The target is a GIY-YIG domain-containing protein.

Target sequence: MTACVYILASRPHGAIYIGCTADLRRRVAQHRAGAVKAHTRIYGIHTLVWFETHGDLAEARLRERRLKRWRRRWKDALIGEHNPHWQDITAFIPD

Starting minibinder: MKILEKFKIKFKNGTSYLVIFYYDPEKPERPYRIAIIDLDDGWKFYFYFRSEKMAKKWIKNLKRKQ

A model of the two together, with the target as the first chain:
Amino acid sequence: MTACVYILASRPHGAIYIGCTADLRRRVAQHRAGAVKAHTRIYGIHTLVWFETHGDLAEARLRERRLKRWRRRWKDALIGEHNPHWQDITAFIPD
Amino acid sequence: MKILEKFKIKFKNGTSYLVIFYYDPEKPERPYRIAIIDLDDGWKFYFYFRSEKMAKKWIKNLKRKQ
Repeated sequence: MTACVYILASRPHGAIYIGCTADLRRRVAQHRAGAVKAHTRIYGIHTLVWFETHGDLAEARLRERRLKRWRRRWKDALIGEHNPHWQDITAFIPD
Repeated sequence: MKILEKFKIKFKNGTSYLVIFYYDPEKPERPYRIAIIDLDDGWKFYFYFRSEKMAKKWIKNLKRKQ
């Protein structure tokens, strides 16, 4: 019960990245380490602004694929509904 | 809507939040909702759940982070 779909952002309403993982805390740390070391290639997309826990990785991958197909404004609306100020919510990742 | 639980948490880095766990019958797909309010700036963010059990499990994990 550790699979997550997540969205990273470079800044409020900035560039976003959608992914899924079995270990969100480790995955976010990897993105941040890469962003600091390779900021020109990653464009600084490292703030966790949204995530959703799923029962297994297959469910998370399906949700990820569906979200990736959404229009950008629908992705922004999803983030805004849950996190209007695009705050970093890394502290709220379940252990 | 109905408030199920309301409490404050303070993380080890000193940041403090008000947590409001509530039920919204007008949102049938994910009616169990948690509002997190940053006590420094008043800004809010939310987590939505399909079941009370999932939300309570999430809250139990959150309380362990204090």

All structures and effects on binding described here were computed, not measured.

## Mutant 1

I36L/F47Y was predicted to diminish binding sharply, so the starting design remained the reference. Binder Ile36, on strand 3, had rested against target Phe92, and Phe47, on strand 4, against target Phe51, Ile89 and Phe92. The mutant could not be placed reliably. Either the altered branching or the added hydroxyl may have fitted this hydrophobic patch poorly.

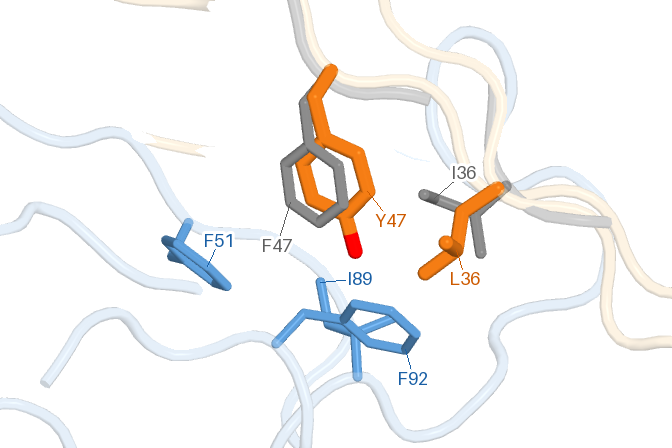
I36L/F47Y overlaid on the reference pose, with old side chains in gray, new ones in orange and target Phe51, Ile89 and Phe92 in blue. Dashes in these pictures mark polar contacts in a single prediction; the text goes by what most predictions agree on, which may be fewer bonds.

## Mutant 2

W43Y/Y46L, both on strand 4, boosted predicted binding and became the reference. Binder Tyr43 kept the tryptophan's contacts with target His85 and Gln87, reached Pro84, and hydrogen-bonded to Asn83 and the His85 backbone. Binder Leu46 preserved the backbone pairing with target His82 and added another hydrogen bond to it. Smaller side chains may have let the strand settle closer, though neither mutation could be credited alone.

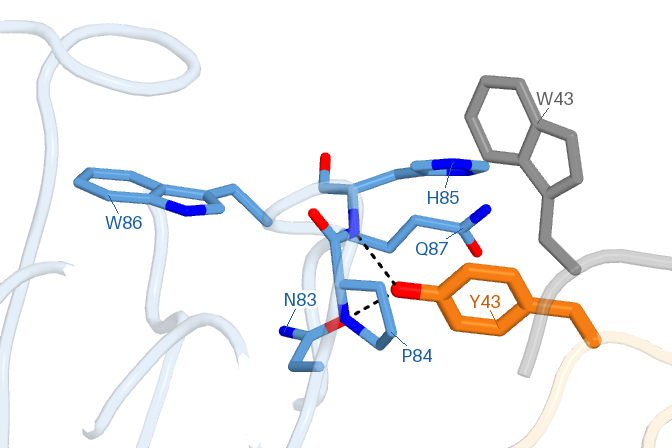
W43Y beside the target segment from Asn83 to Gln87.

## Mutant 3

With F47L/Y48K, predicted binding fell steeply, and the pair was dropped. On binder strand 4, Phe47 had filled the target's hydrophobic patch, while Tyr48 had lain against target Glu81 and His82, hydrogen-bonding to the former. No dependable pose emerged. Lysine could in principle pair with Glu81, but that evidently did not make up for losing two rings.

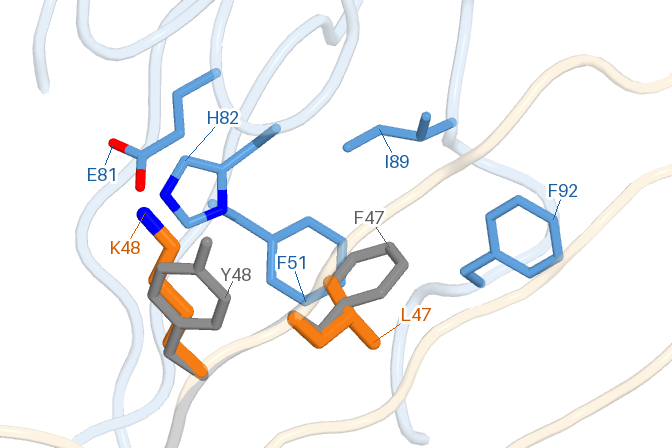
F47L/Y48K overlaid on the reference pose near target Phe51, Glu81, His82, Ile89 and Phe92.

## Mutant 4

F45Y was predicted to boost binding and was carried forward. This strand 4 ring touched target Asn83, Gln87, Ile89 and Phe92 both before and after, a partly polar setting that plausibly suited a hydroxyl. Elsewhere, binder Lys65 gained a hydrogen bond to the backbone of target Ala91, while binder Tyr43 lost its recent hydrogen bonds and its contact with target Pro84. Those bonds were apparently dispensable.

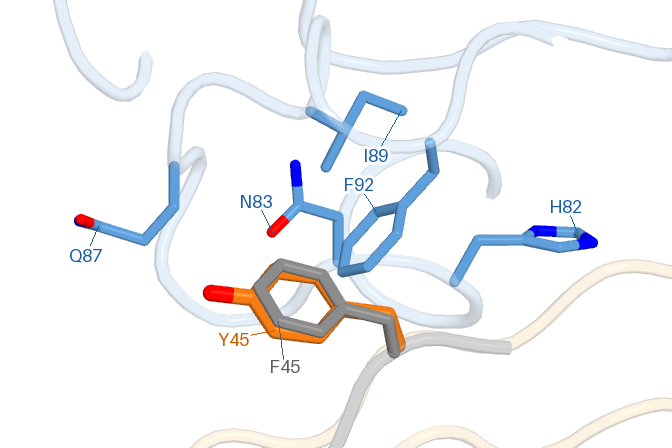
F45Y among target His82, Asn83, Gln87, Ile89 and Phe92.

## Mutant 5

Y17L/R64P greatly diminished predicted binding and was set aside. Binder Tyr17, on strand 2, had leaned on target Phe92, whereas Arg64, in the binder's helix, had no lasting contact. The mutant's position was uncertain. Leucine may have covered Phe92 less well, or proline may have distorted the helix next to binder Lys65, which held the target's tail.

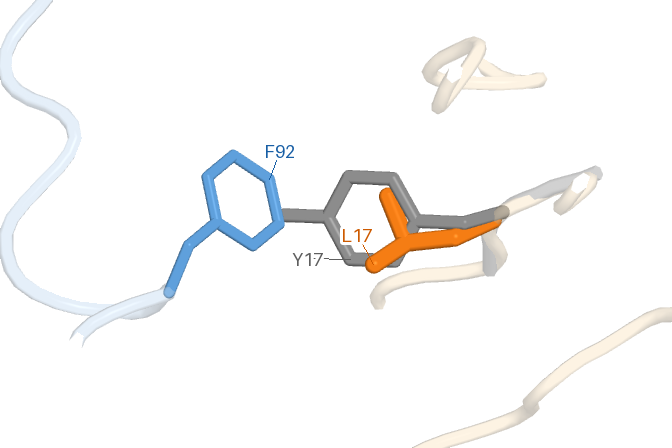
Y17L overlaid on the reference pose beside target Phe92.

## Mutant 6

A large drop in binding was predicted for A55G, which was not kept. Neither residue at this position in the binder's helix made steady contact with the target, and the only loss was the packing of binder Tyr48 against target Glu81. The contacts explained little. Glycine's flexibility may have destabilized the helix.

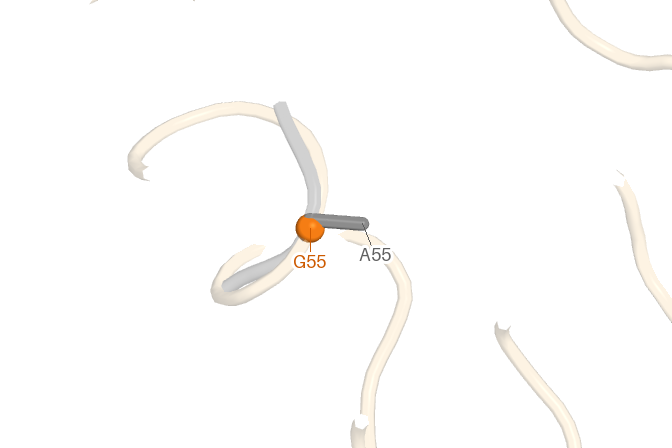
A55G, with no target residue near enough to be drawn.

## Mutant 7

F11T/M54R was also expected to diminish binding severely, leaving the reference in place. Binder Phe11, on strand 1, had covered target Ala91 and Phe92, and Met54, in the helix, had lain against target Thr53 and His54. The complex could not be modelled with confidence. Both mutations replaced nonpolar packing groups with polar ones, so either could have been responsible.

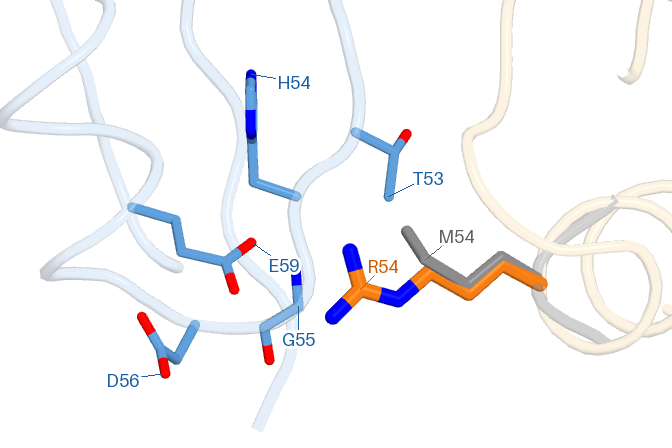
M54R overlaid on the reference pose near target Thr53, His54, Gly55, Asp56 and Glu59.

## Mutant 8

For R30D/K44L, the prediction was much diminished binding, and both mutations were discarded. Arg30, in a binder loop, had formed a salt bridge with target Glu52, while Lys44, on strand 4, only grazed target His82, Asn83 and Pro84. No reliable arrangement was found. Repulsion between aspartate and Glu52 was a plausible cause, although K44L could have contributed.

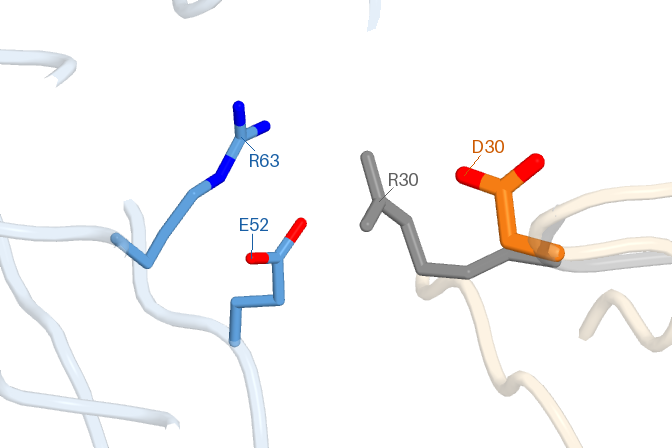
R30D overlaid on the reference pose near target Glu52 and Arg63.

## Mutant 9

W58F gave a predicted boost in binding and joined the reference. In the binder's helix, tryptophan had contacted target Phe92 and Pro94; phenylalanine kept Pro94 and exchanged Phe92 for Phe51. The smaller ring probably sat better among these nonpolar residues, since the gain came even as a salt bridge between binder Arg50 and target Glu59 disappeared.

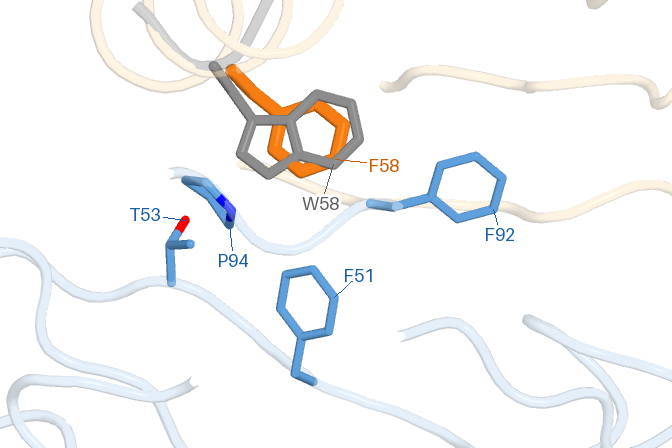
W58F among target Phe51, Thr53, Phe92 and Pro94.

## Mutant 10

Y43F/M54F was predicted to diminish binding drastically and was not adopted. Binder Tyr43 had rested on target His85 and Gln87, and binder Met54 on target Thr53 and His54. The pose became unreliable. Position 43 lost only a hydroxyl, whereas position 54 traded a flexible chain for a rigid ring that may have been hard to accommodate.

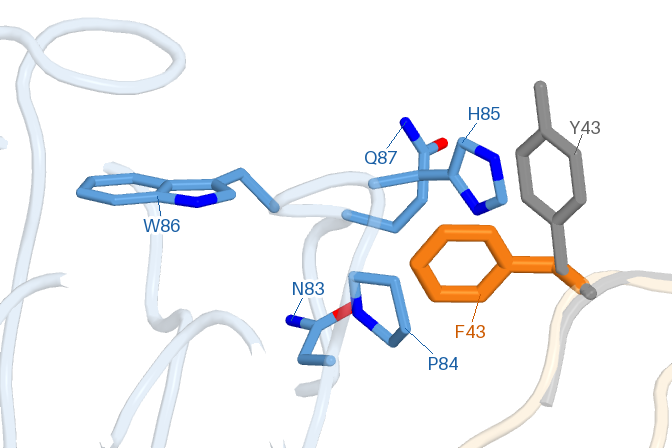
Y43F overlaid on the reference pose along target Asn83 to Gln87.

## Mutant 11

The reversion L46Y diminished predicted binding, so leucine stayed. Binder Tyr46 kept both hydrogen bonds and the packing with target His82, and it also reached target Pro84. The extra contact thus brought no benefit, and the ring may simply have been too bulky here. This suggested that Y46L had contributed to the gain in mutant 2.

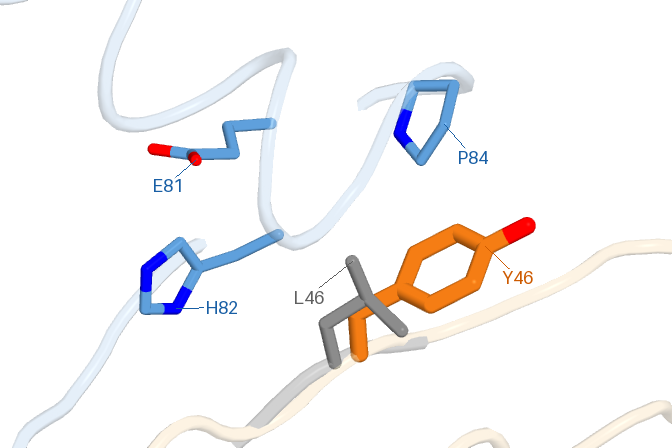
L46Y beside target Glu81, His82 and Pro84.

## Mutant 12

Binding was predicted to get a boost from Y23F/Y48T, which became the reference. Binder position 23, on strand 2, had no steady target contact with either ring. Binder Thr48 still touched target His82 but gave up the tyrosine's packing and hydrogen bond with Glu81. The contacts did not explain the gain. Threonine's preference for strands, or a change within the binder around Phe23, may have helped.

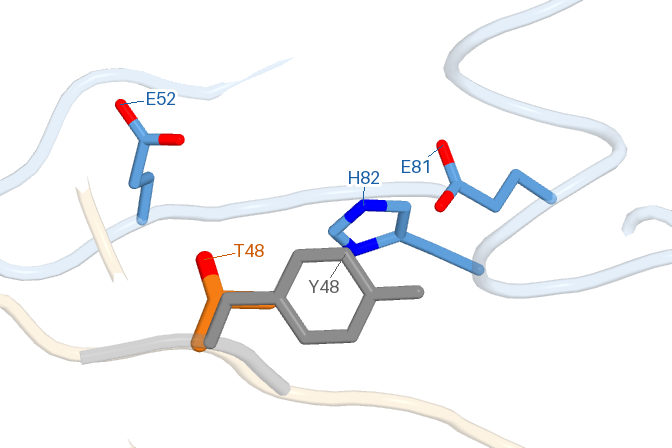
Y48T near target Glu52, Glu81 and His82.

## Mutant 13

Y43F alone left predicted binding essentially unchanged, and tyrosine was retained. The binder's phenylalanine lay against target His85 and Gln87 just as tyrosine had, so the hydroxyl appeared unnecessary. Although the background now differed slightly, this pointed to M54F as the likelier cause of the loss in mutant 10.

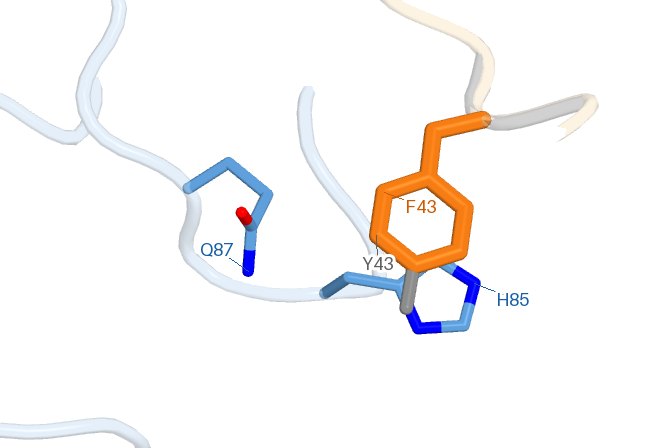
Y43F against target His85 and Gln87.

## Mutant 14

K44R/L46V was expected to diminish binding substantially and was rejected. Like lysine, binder Arg44 merely brushed target His82, Asn83 and Pro84. Binder Val46 kept both hydrogen bonds to His82 but no longer packed against it. Valine may have been too short, although an effect of the arginine could not be excluded.

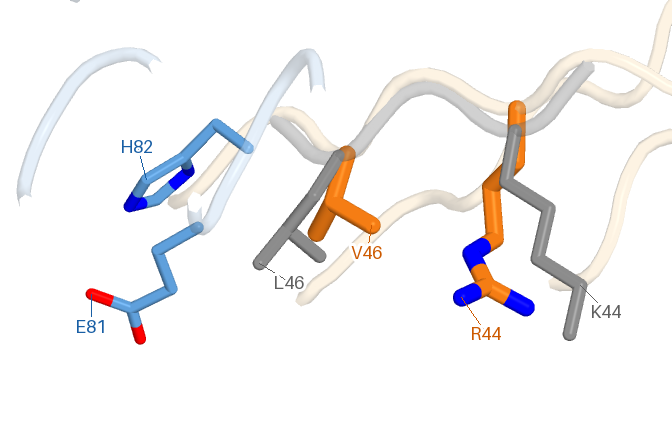
K44R/L46V near target Glu81 and His82.

## Mutant 15

R30L made little difference to predicted binding, and the reference stood. Binder Arg30 had supplied packing and a salt bridge with target Glu52, plus a hydrogen bond to the Thr53 backbone. Leucine only skimmed target Glu52 and Arg63, while binder Leu46 gained contact with target Glu81. The salt bridge therefore seemed to offer little net benefit, perhaps because water competed for both charges.

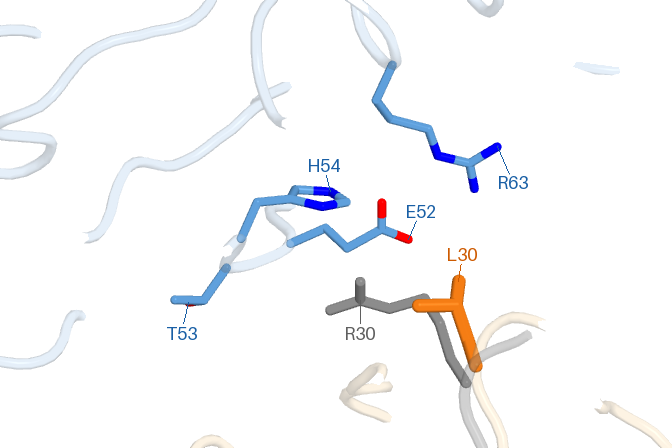
R30L near target Glu52, Thr53, His54 and Arg63.

## Mutant 16

Predicted binding held about level with R33L/F58Y, which was not carried forward. On binder strand 3, Leu33 lost the arginine's salt bridge to target Glu81. Binder Tyr58 kept the contacts with target Phe51 and Pro94 and added a hydrogen bond to the Phe92 backbone. Binder Asn61 also gained contact with target Asp95, while binder Thr48 left target His82. The mutations may have offset each other, or both may have been neutral.

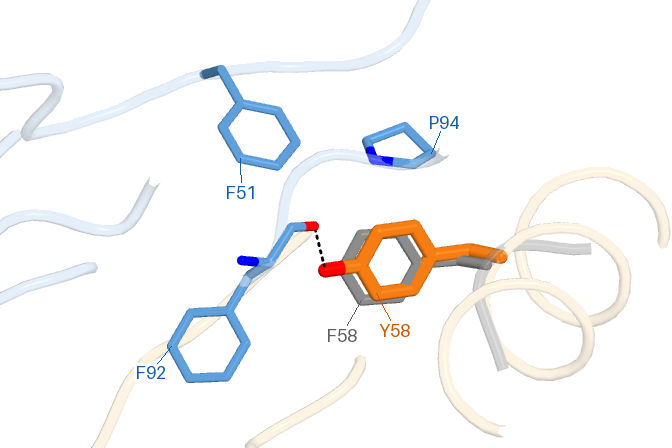
F58Y among target Phe51, Phe92 and Pro94.

## Mutant 17

R30E was predicted to diminish binding markedly, so arginine stayed. The binder's glutamate lost the arginine's contacts and placed a negative charge near target Glu52, and binder Leu46 lost one hydrogen bond to target His82. Since leucine had been tolerated at position 30, repulsion was a better explanation than the missing salt bridge. It also fitted the result for aspartate in mutant 8.

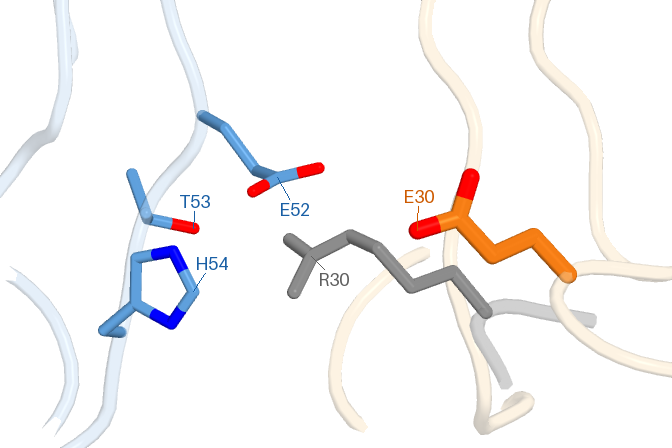
R30E near target Glu52, Thr53 and His54.

## Mutant 18

Y43T/L46N diminished predicted binding and was left behind. Binder Thr43 lost the ring's contacts with target His85 and Gln87. Binder Asn46 preserved leucine's interactions with target His82 and added a hydrogen bond to the Glu81 backbone. The missing ring was the more visible cost, but placing a polar group at position 46 may also have hurt.

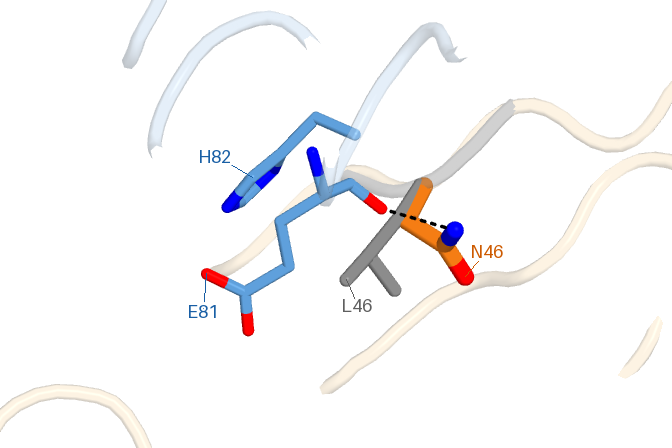
L46N beside target Glu81 and His82.

## Mutant 19

A steep decline in binding was predicted for I36Q/R64W, and the reference was kept. Binder Ile36 had pressed against target Phe92, while binder Arg64 had only fleeting contact with target Asp95. The mutant had no well-defined pose. A polar amide probably suited Phe92 poorly, though the bulky tryptophan in the helix was not tested separately.

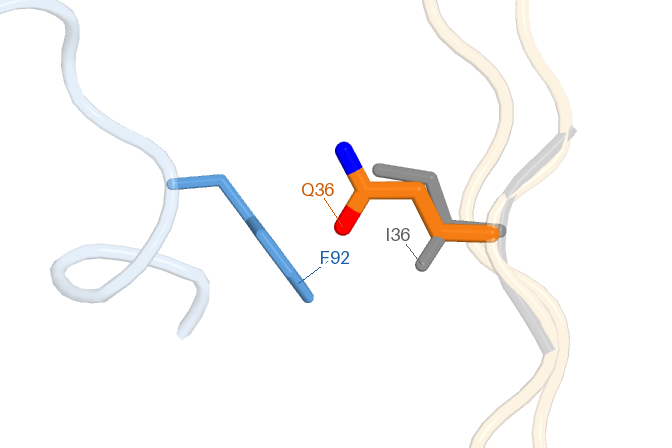
I36Q overlaid on the reference pose beside target Phe92.

## The resulting design

The best design was mutant 12, which carried Y23F/W43Y/F45Y/Y46L/Y48T/W58F. Its interface was modelled with confidence, and its predicted binding was far stronger than that of the starting design.

Its sequence: MKILEKFKIKFKNGTSYLVIFYFDPEKPERPYRIAIIDLDDGYKYLFTFRSEKMAKKFIKNLKRKQ

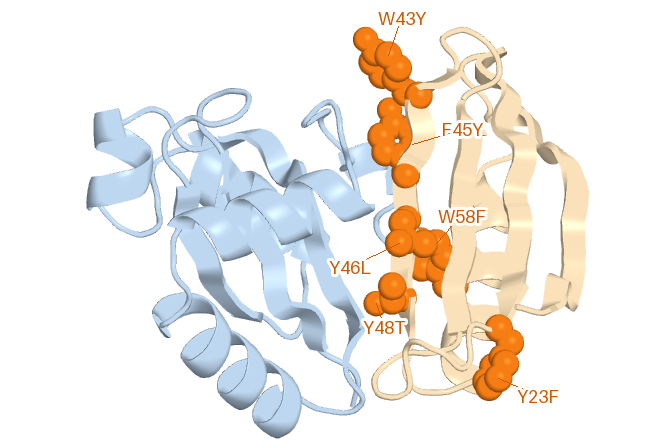
The whole final complex, with the target in pale blue, the binder in pale orange and side chains that differ from the start as orange spheres.

## What the predictions favored

The predictions favored a nonpolar, largely aromatic surface against target Phe51, Ile89, Ala91, Phe92 and Pro94. Binder Phe11, Tyr17, Ile36, Tyr45 and Phe47 surrounded target Phe92. Every mutant that altered position 11, 17, 36 or 47 fared far worse, though each carried a second mutation. Single mutations favored tyrosine over phenylalanine at binder position 45 and phenylalanine over tryptophan at 58.

Binder strand 4 paired with the target backbone at His82. Leucine did best at position 46, tyrosine or phenylalanine served equally at 43 against target His85 and Gln87, and threonine sufficed at 48. In the binder's helix, Met54 against target Thr53 and His54 appeared worth preserving, as did Ala55. Binder Asn61 and Lys65 held the target's tail, the lysine through a salt bridge to Asp95 and hydrogen bonds to the Ala91 and Ile93 backbones, but neither was varied.

The clearest things to avoid were a negative charge at binder position 30, facing target Glu52, and glycine at 55. Proline in the helix and polar replacements around target Phe92 were also suspect. Extra hydrogen bonds and salt bridges were unreliable guides, as the predictions seemed to favor a close side-chain fit over added polar contacts.